# Substitutions in a minibinder against a Pseudoalteromonas phosphopantetheine attachment site

The target was a phosphopantetheine attachment site from Pseudoalteromonas, possibly one domain of a larger protein.

Target sequence: MFIDNLRKYIVDSYLDGQSDMLSNDTQLLALNIVDSASIFDLVDFIKEQTGVIVSMMEINPINFSSINEVNALVCRLQEKGA

Starting design, a 70-residue minibinder: SPSVTFNADGSVTLTYVPNGGVMVFVMNPPEISDDEDEDVKRRKRRKYRKRVERQIRAFLRNVREFEASQ

Here is the predicted structure of the unmutated complex.
């Protein structure tokens, strides 16, 4: 599932494989787990995993604040494209 | 017009100014303790440099794609 792949990607890319403190609601940007510019890596990851293209206007701290928010964004964009 | 700024503290700022707005994104260097092994410090710095390079490329690509879609 996309959300499981996203969690693994964040753990491997930003937490050196340490998943202990990561939940789907963990505040990725507020806790500096992910820099705001790292959002572009996540946008590329979304495109690679799902084919969804995230518009620059959707690239903001709210949509990328947690794993749950990223997953919700992808689901919304998949419904629009369906 | 996108821009990239390399700040004195080692951070990198990505700025995009589309019509009517400004978007700013910041990459911060890793926390490195003086008591860490030199190999660990060197690896952290190298990983950050590679991340900066990747983020700049992804940023510029996303700006180009956004402008093409307008």
């Amino acid at each position: 599932m996309f959300i499981d792949n996203l969690r693994k990607y964040i753990v491997d890319s930003y937490l050196d494989g340490q998943s202990d403190m990561l939940s789907n609601d963990t505040q990725l940007l507020a806790l500096n787990i992910v820099d705001s510019a790292s959002i572009f890596d996540l946008v590329d990851f979304i495109k690679e995993q799902t084919g969804v293209i995230v518009s620059m206007m959707e690239i903001n701290p709210i949509n990328f604040s947690s794993i749950n928010e990223v997953n919700a964004l992808v689901c919304r964009l998949q419904e629009k494209g369906a | 017009s996108p821009s990239v700024t390399f700040n004195a503290d080692g951070s990198v700022t990505l700025t995009y100014v589309p019509n009517g707005g400004v978007m700013v994104f910041v990459m911060n260097p890793p926390e490195i303790s003086d008591d860490e092994d030199e190999d660990v410090k060197r690896r952290k710095r190298r990983k950050y440099r590679k991340r900066v390079e990747r983020q700049i490329r992804a940023f510029l690509r996303n700006v180009r794609e956004f402008e093409a879609s307008q």

All structures and binding effects described here were predicted by computation, and none was measured.

## M27I

The M27I mutant was expected to be a much stronger binder than the starting design, and it became the running best. On the binder's third strand, methionine had rested against the target's D35 and A37, whereas isoleucine touched only A37.

Several polar contacts appeared elsewhere. The binder's V26 formed a backbone-to-backbone hydrogen bond with the target's A37, its Q55 hydrogen-bonded to the target's S38, and its E65 made a salt bridge with the target's K47. Isoleucine is β-branched and favors an extended backbone, so it may have held the strand in a better position against the target.

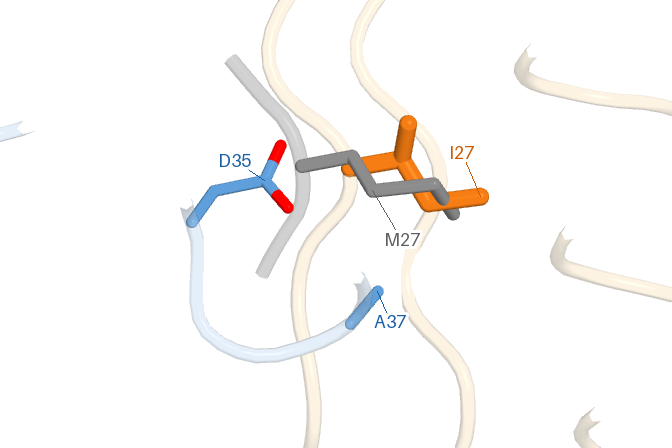
M27I beside the target's D35 and A37, with the old side chain in gray, the new one in orange and target residues in blue. These views use one predicted model apiece and draw its polar contacts as dashes; only those that persist from model to model count as bonds in the text.

## P18L/V24T

Together, P18L and V24T were predicted to stabilize the complex, and both were carried forward. Proline at position 18, on the binder's second strand, had made no lasting contact with the target, while leucine grazed the target's M57. Position 24, on the third strand, had no consistent contact as either valine or threonine. The binder's M23 also gained contact with the target's I59.

Slightly broader coverage of this hydrophobic patch could explain the gain, but neither substitution was tested alone, so neither could be given the credit.

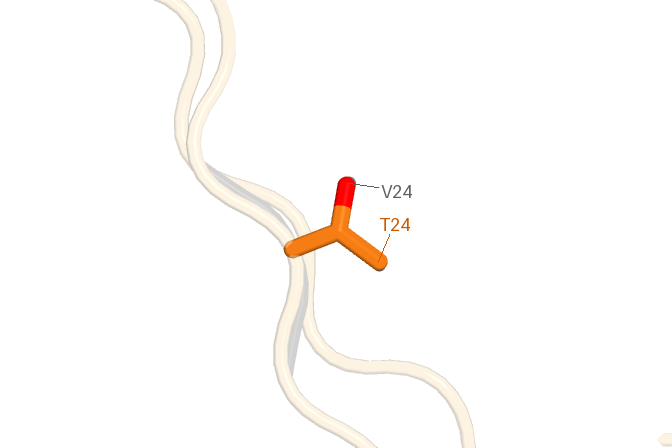
Close-up of V24T, with no target residue near enough to be drawn.

## F25I

F25I was predicted to destabilize the complex severely and was discarded. From the binder's third strand, F25 had lain against the target's S36, A37, F40 and I59. With isoleucine there, the binder could not be placed reliably on the target, so no new contacts could be read. Isoleucine is hydrophobic too, but it is shorter and lacks a flat ring, and it probably could not span the same surface.

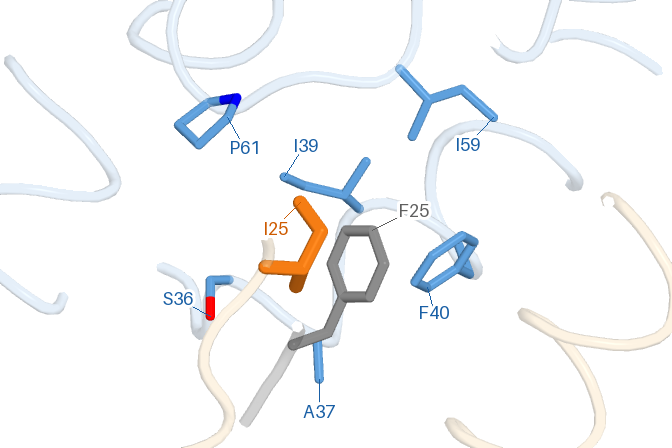
F25I among the target's S36, A37, I39, F40, I59 and P61.

## F66M

With F66M, the design was expected to be a far weaker binder than the running best, so F66 stayed. This residue, near the end of the binder's helix, had covered the target's M56 and M57. Methionine kept M56 but left M57, touching S55 and I59 instead. Aromatic rings pair well with methionine side chains, and a flexible chain was probably a poor replacement for a rigid ring across those two.

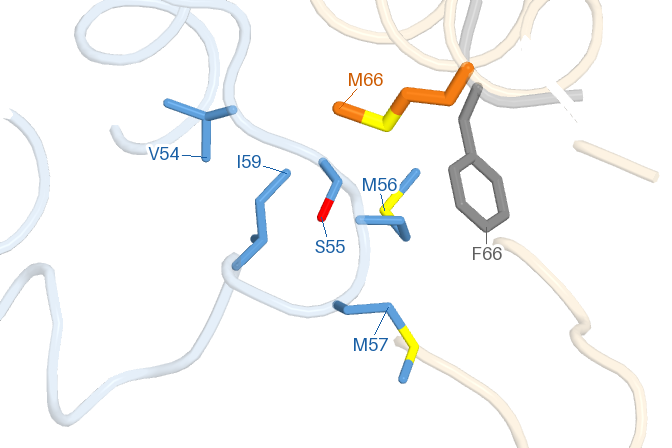
F66M near the target's V54, S55, M56, M57 and I59.

## A58L

A58L gave a mutant that was expected to be a weaker binder, and it was not kept. The alanine, in the binder's helix, had sat against the target's F40. Leucine retained that contact and extended to the target's D44. The binder's L18 settled more firmly on the target's M57, but its Q55 no longer nestled against the target's D41. The extra bulk may have nudged the helix out of place while bringing nonpolar atoms up to a carboxylate.

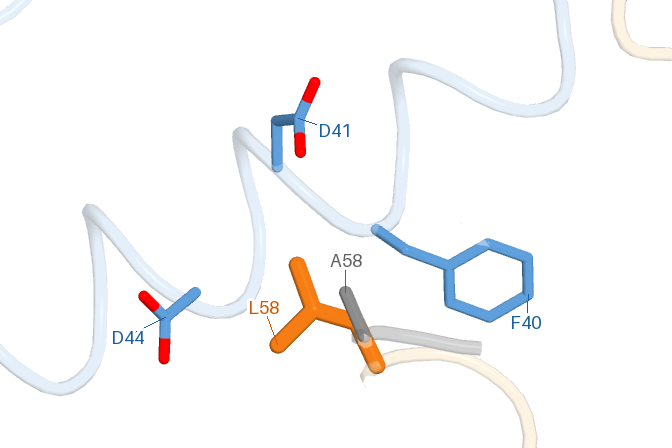
A58L facing the target's F40, D41 and D44.

## L14E

A large destabilization of the complex was predicted for L14E, which was dropped. L14, on the binder's second strand, had only brushed the target's A37, yet the glutamate mutant had no dependable binding pose. So light a contact hardly explained the loss. The leucine may have supported the binder's own core, or a negative charge may have been unwelcome near this acidic face of the target.

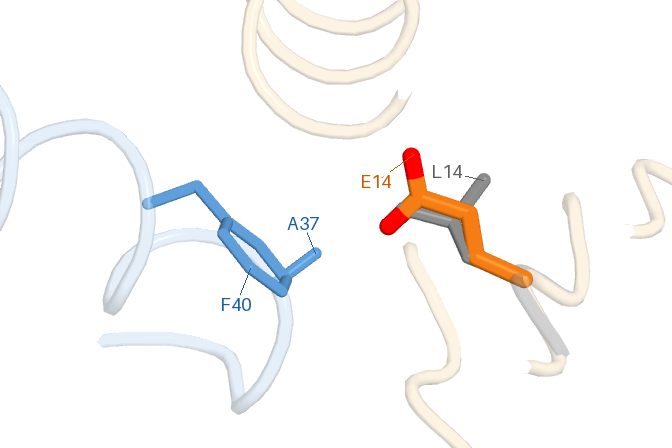
L14E, laid onto the earlier design's pose, with the target's A37 and F40.

## V26W/N62L

The V26W/N62L mutant was expected to be a much weaker binder, and neither substitution was retained. On the binder's third strand, tryptophan preserved the backbone hydrogen bonds that valine had made with the target's S36 and A37, and it added packing against S36. In the helix, N62 had touched the target's F40 and hydrogen-bonded to D44. Leucine gave up that bond and contacted F40, M56 and I59. The binder's L14 also reached the target's F40.

The added hydrophobic contact thus brought no net benefit. Crowding by either larger residue was plausible, but the two effects could not be separated.

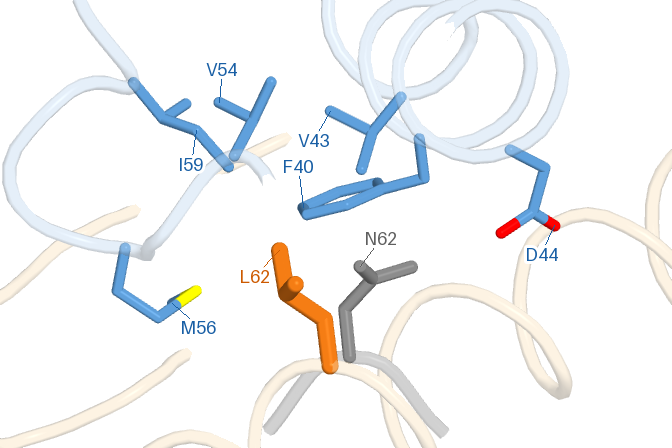
N62L with the target's F40, V43, D44, V54, M56 and I59.

## Q55H

Q55H was predicted to destabilize the complex greatly, leaving the running best unchanged. From the binder's helix, Q55 had leaned on the target's A37 and D41 and hydrogen-bonded to both S38 and D41. Histidine lay against A37 and S38 and kept the bond to S38, but it lost D41 entirely. Glutamine's long, flexible side chain ends in an amide that can serve two partners, an arrangement the stiffer ring apparently could not reproduce.

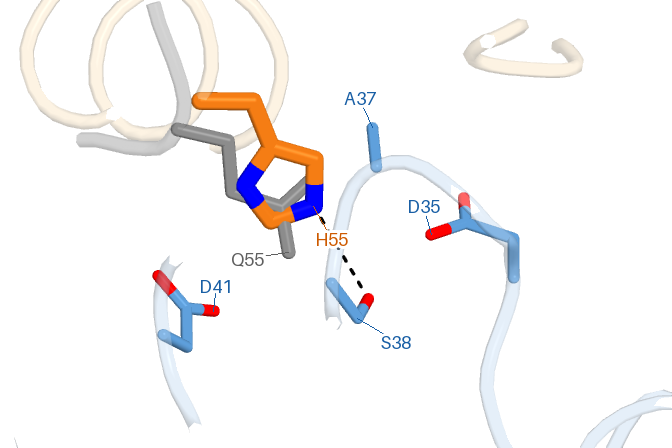
Q55H beside the target's D35, A37, S38 and D41.

## N62S

Replacing N62 with serine was predicted to stabilize the complex, and this mutant became the running best. The smaller residue in the binder's helix still touched the target's F40, although the asparagine's hydrogen bond to the target's D44 was gone. The contacts alone did not explain the gain. One possibility was that a short side chain let the helix sit more comfortably over F40, which outweighed the lost bond.

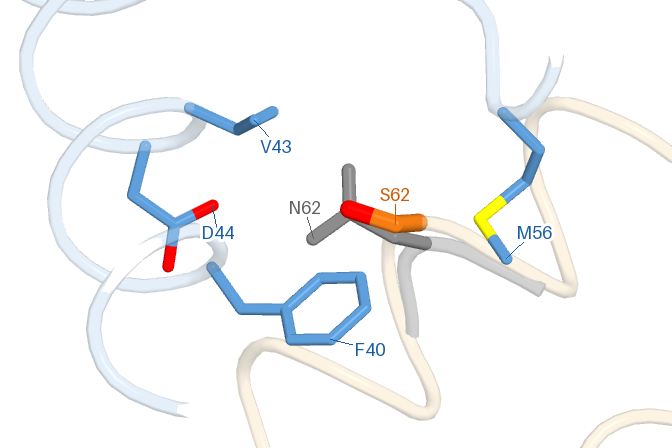
N62S near the target's F40, V43, D44 and M56.

## A58V

The A58V mutant was expected to be a far weaker binder than the new running best and was set aside. Like leucine before it, valine added the target's D44 to alanine's contact with F40. The binder's S62 moved off the target's F40 and onto M56, and its R61 came close to the target's K47, bringing two positive charges together. These shifts suggested a displaced helix. Valine also branches next to the backbone and suits helices poorly, which may be why it fared so badly.

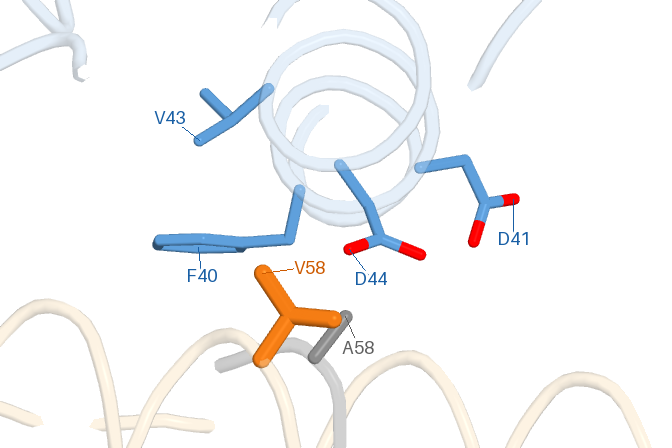
A58V with the target's F40, D41, V43 and D44.

## Q55N

For Q55N, the prediction was a strongly destabilized complex, so glutamine was retained. Asparagine still touched the target's A37 but made neither of the hydrogen bonds to S38 and D41. Farther along the helix, the binder's V63 lost contact with the target's M56. Asparagine carries the same amide on a chain one carbon shorter, so reach seemed to matter as well as chemistry. Both replacements tried at position 55 had lost the target's D41.

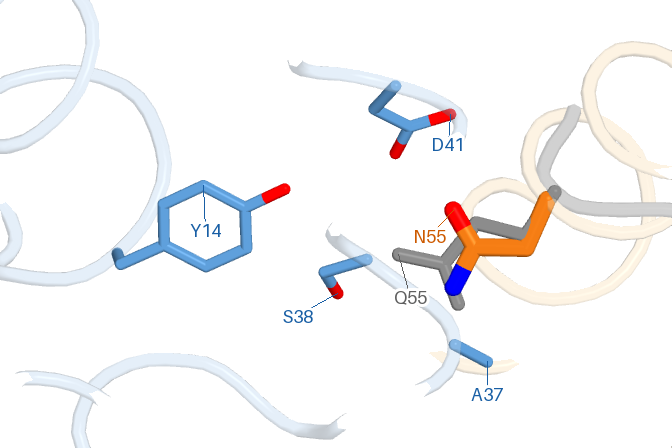
Q55N near the target's Y14, A37, S38 and D41.

## A58M

A58M was expected to make the design a weaker binder and was not carried forward. Methionine contacted the target's D44 as well as F40, and the binder's R61 again approached the like-charged K47 of the target. Because methionine is flexible and readily forms helices, poor helix preference could not be the general explanation at this position. Leucine, valine and methionine all reached D44 and all fared worse than alanine, which pointed to limited room.

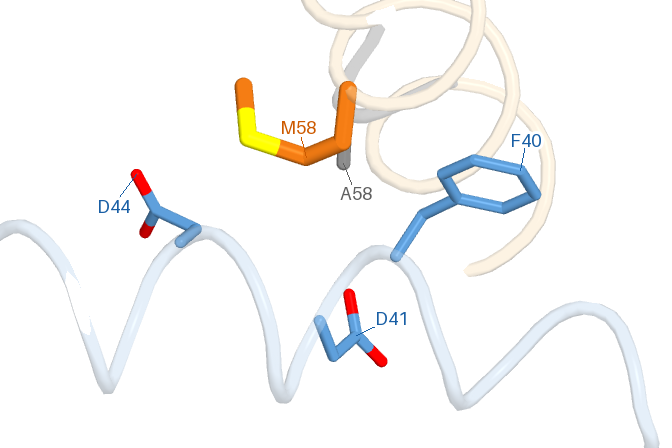
A58M facing the target's F40, D41 and D44.

## F59L

The complex was predicted to be destabilized by F59L, and the substitution was rejected. Both side chains reached from the binder's helix to the target's F40, and in the mutant the binder's L18 also gained contact with the target's M56. No lost contact accounted for the result. Leucine presumably offered F40 less surface than a second aromatic ring had, or it filled the space between the binder's helix and sheet less well.

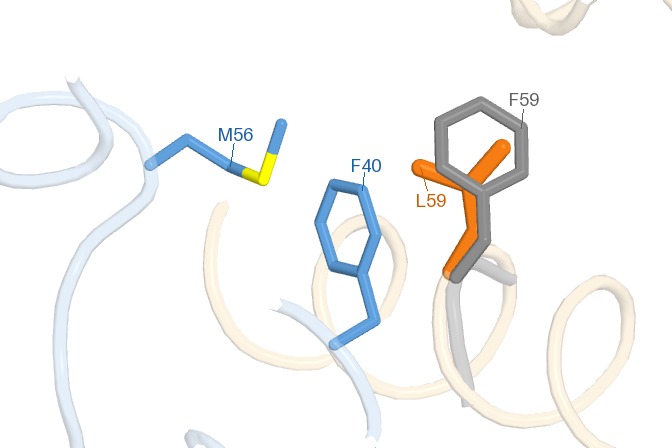
F59L beside the target's F40 and M56.

## R54E

Reversing a charge with R54E was expected to yield a much weaker binder, so the arginine stayed. R54, in the binder's helix, had formed a salt bridge with the target's D41, whereas glutamate only skimmed that residue. The likely cause was that an attraction had been exchanged for repulsion between two carboxylates.

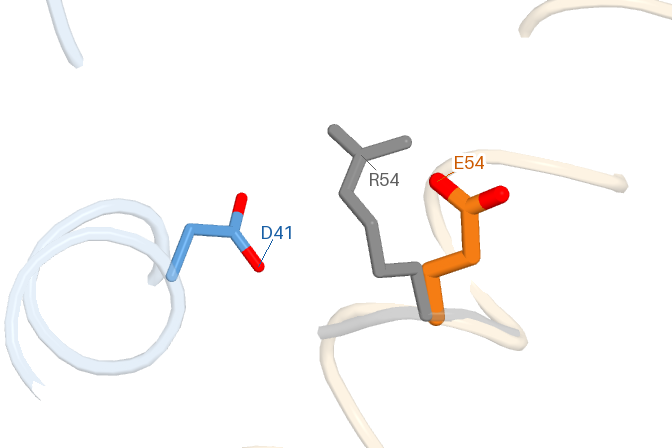
R54E next to the target's D41.

## L18V/R51E

L18V/R51E was predicted to destabilize the complex sharply, and both substitutions were discarded. In the running best, L18 on the binder's second strand had lightly touched the target's M57, and R51 in the helix had formed a salt bridge with the target's D35. The mutant's position on the target was too uncertain for contacts to be assigned. Placing glutamate opposite D35 was a plausible cause, by analogy with R54E, but the shorter side chain at position 18 could also have contributed.

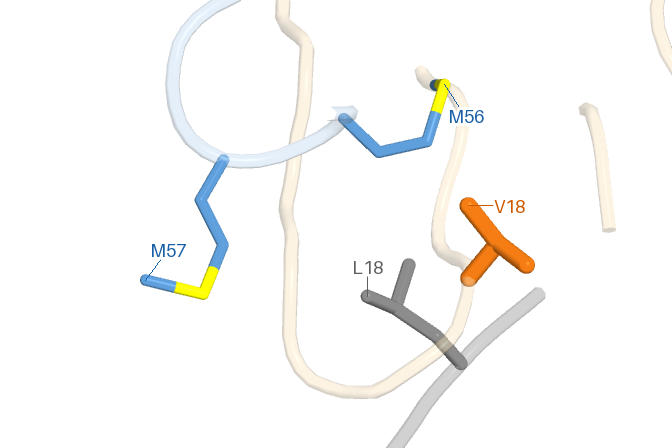
L18V near the target's M56 and M57.

## G21Q

With G21Q, the design was expected to be a stronger binder, and the substitution was kept. Position 21, on the binder's third strand, made no persistent contact with the target as either glycine or glutamine, but the binder's L18 gained contact with the target's M56. The benefit was therefore probably indirect. Glutamine allows less backbone freedom than glycine and may have steadied the stretch of chain that presents L18 and M23.

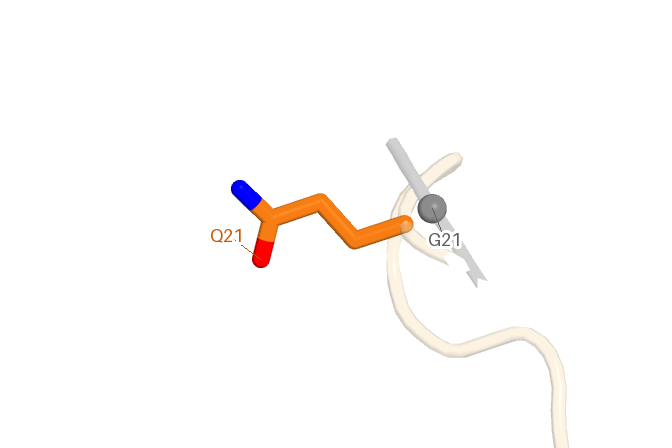
Close-up of G21Q, which had no target residue within drawing range.

## The design with P18L/G21Q/V24T/M27I/N62S

The best design overall carried these five substitutions. It was expected to be a much stronger binder than the starting design, and its interface was predicted with confidence.

Final sequence: SPSVTFNADGSVTLTYVLNGQVMTFVINPPEISDDEDEDVKRRKRRKYRKRVERQIRAFLRSVREFEASQ

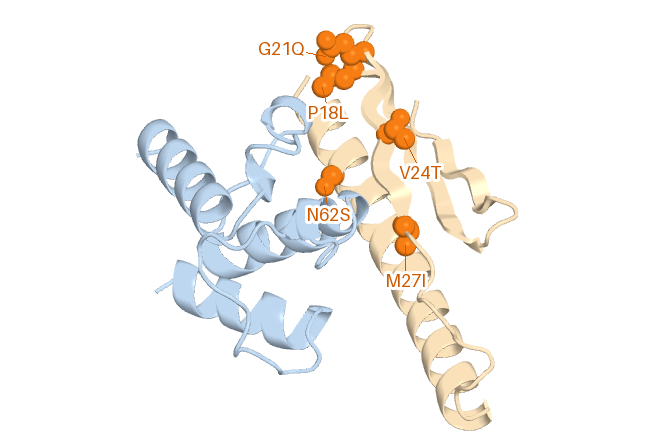
The whole final complex, with the target in pale blue, the binder in pale orange and the side chains that differ from the start as orange spheres.

## What the target wants from a binder

The predictions favored aromatic side chains over the target's hydrophobic surface. The binder's F25 covered the target's S36, A37, F40 and I59, its F59 met F40, and its F66 covered M56 and M57. Each nonaromatic replacement tried at these positions was predicted to destabilize the complex. The binder's Y16, L18, M23 and V63 completed the patch around the target's M56.

At the target's D35 to A37, the models favored a well-placed strand, with isoleucine at binder position 27 and backbone hydrogen bonds from V26 and N28. They also favored complementary charges, with the binder's R51, R54 and R61 paired with the target's D35, D41 and D44, and the binder's E65 with the target's K47. Of these, only R54 was tested alone. Binder position 55 did best with glutamine, which could bond to both the target's S38 and D41.

Where the binder's helix crossed the target's F40, small residues were preferred: alanine at 58 and serine at 62. Away from direct contact, glutamine was favored over glycine at binder position 21. The changes to avoid, according to the predictions, were added bulk at 58, loss of the aromatic rings, a shorter or stiffer side chain at 55, and glutamate in place of L14 or opposite the target's aspartates.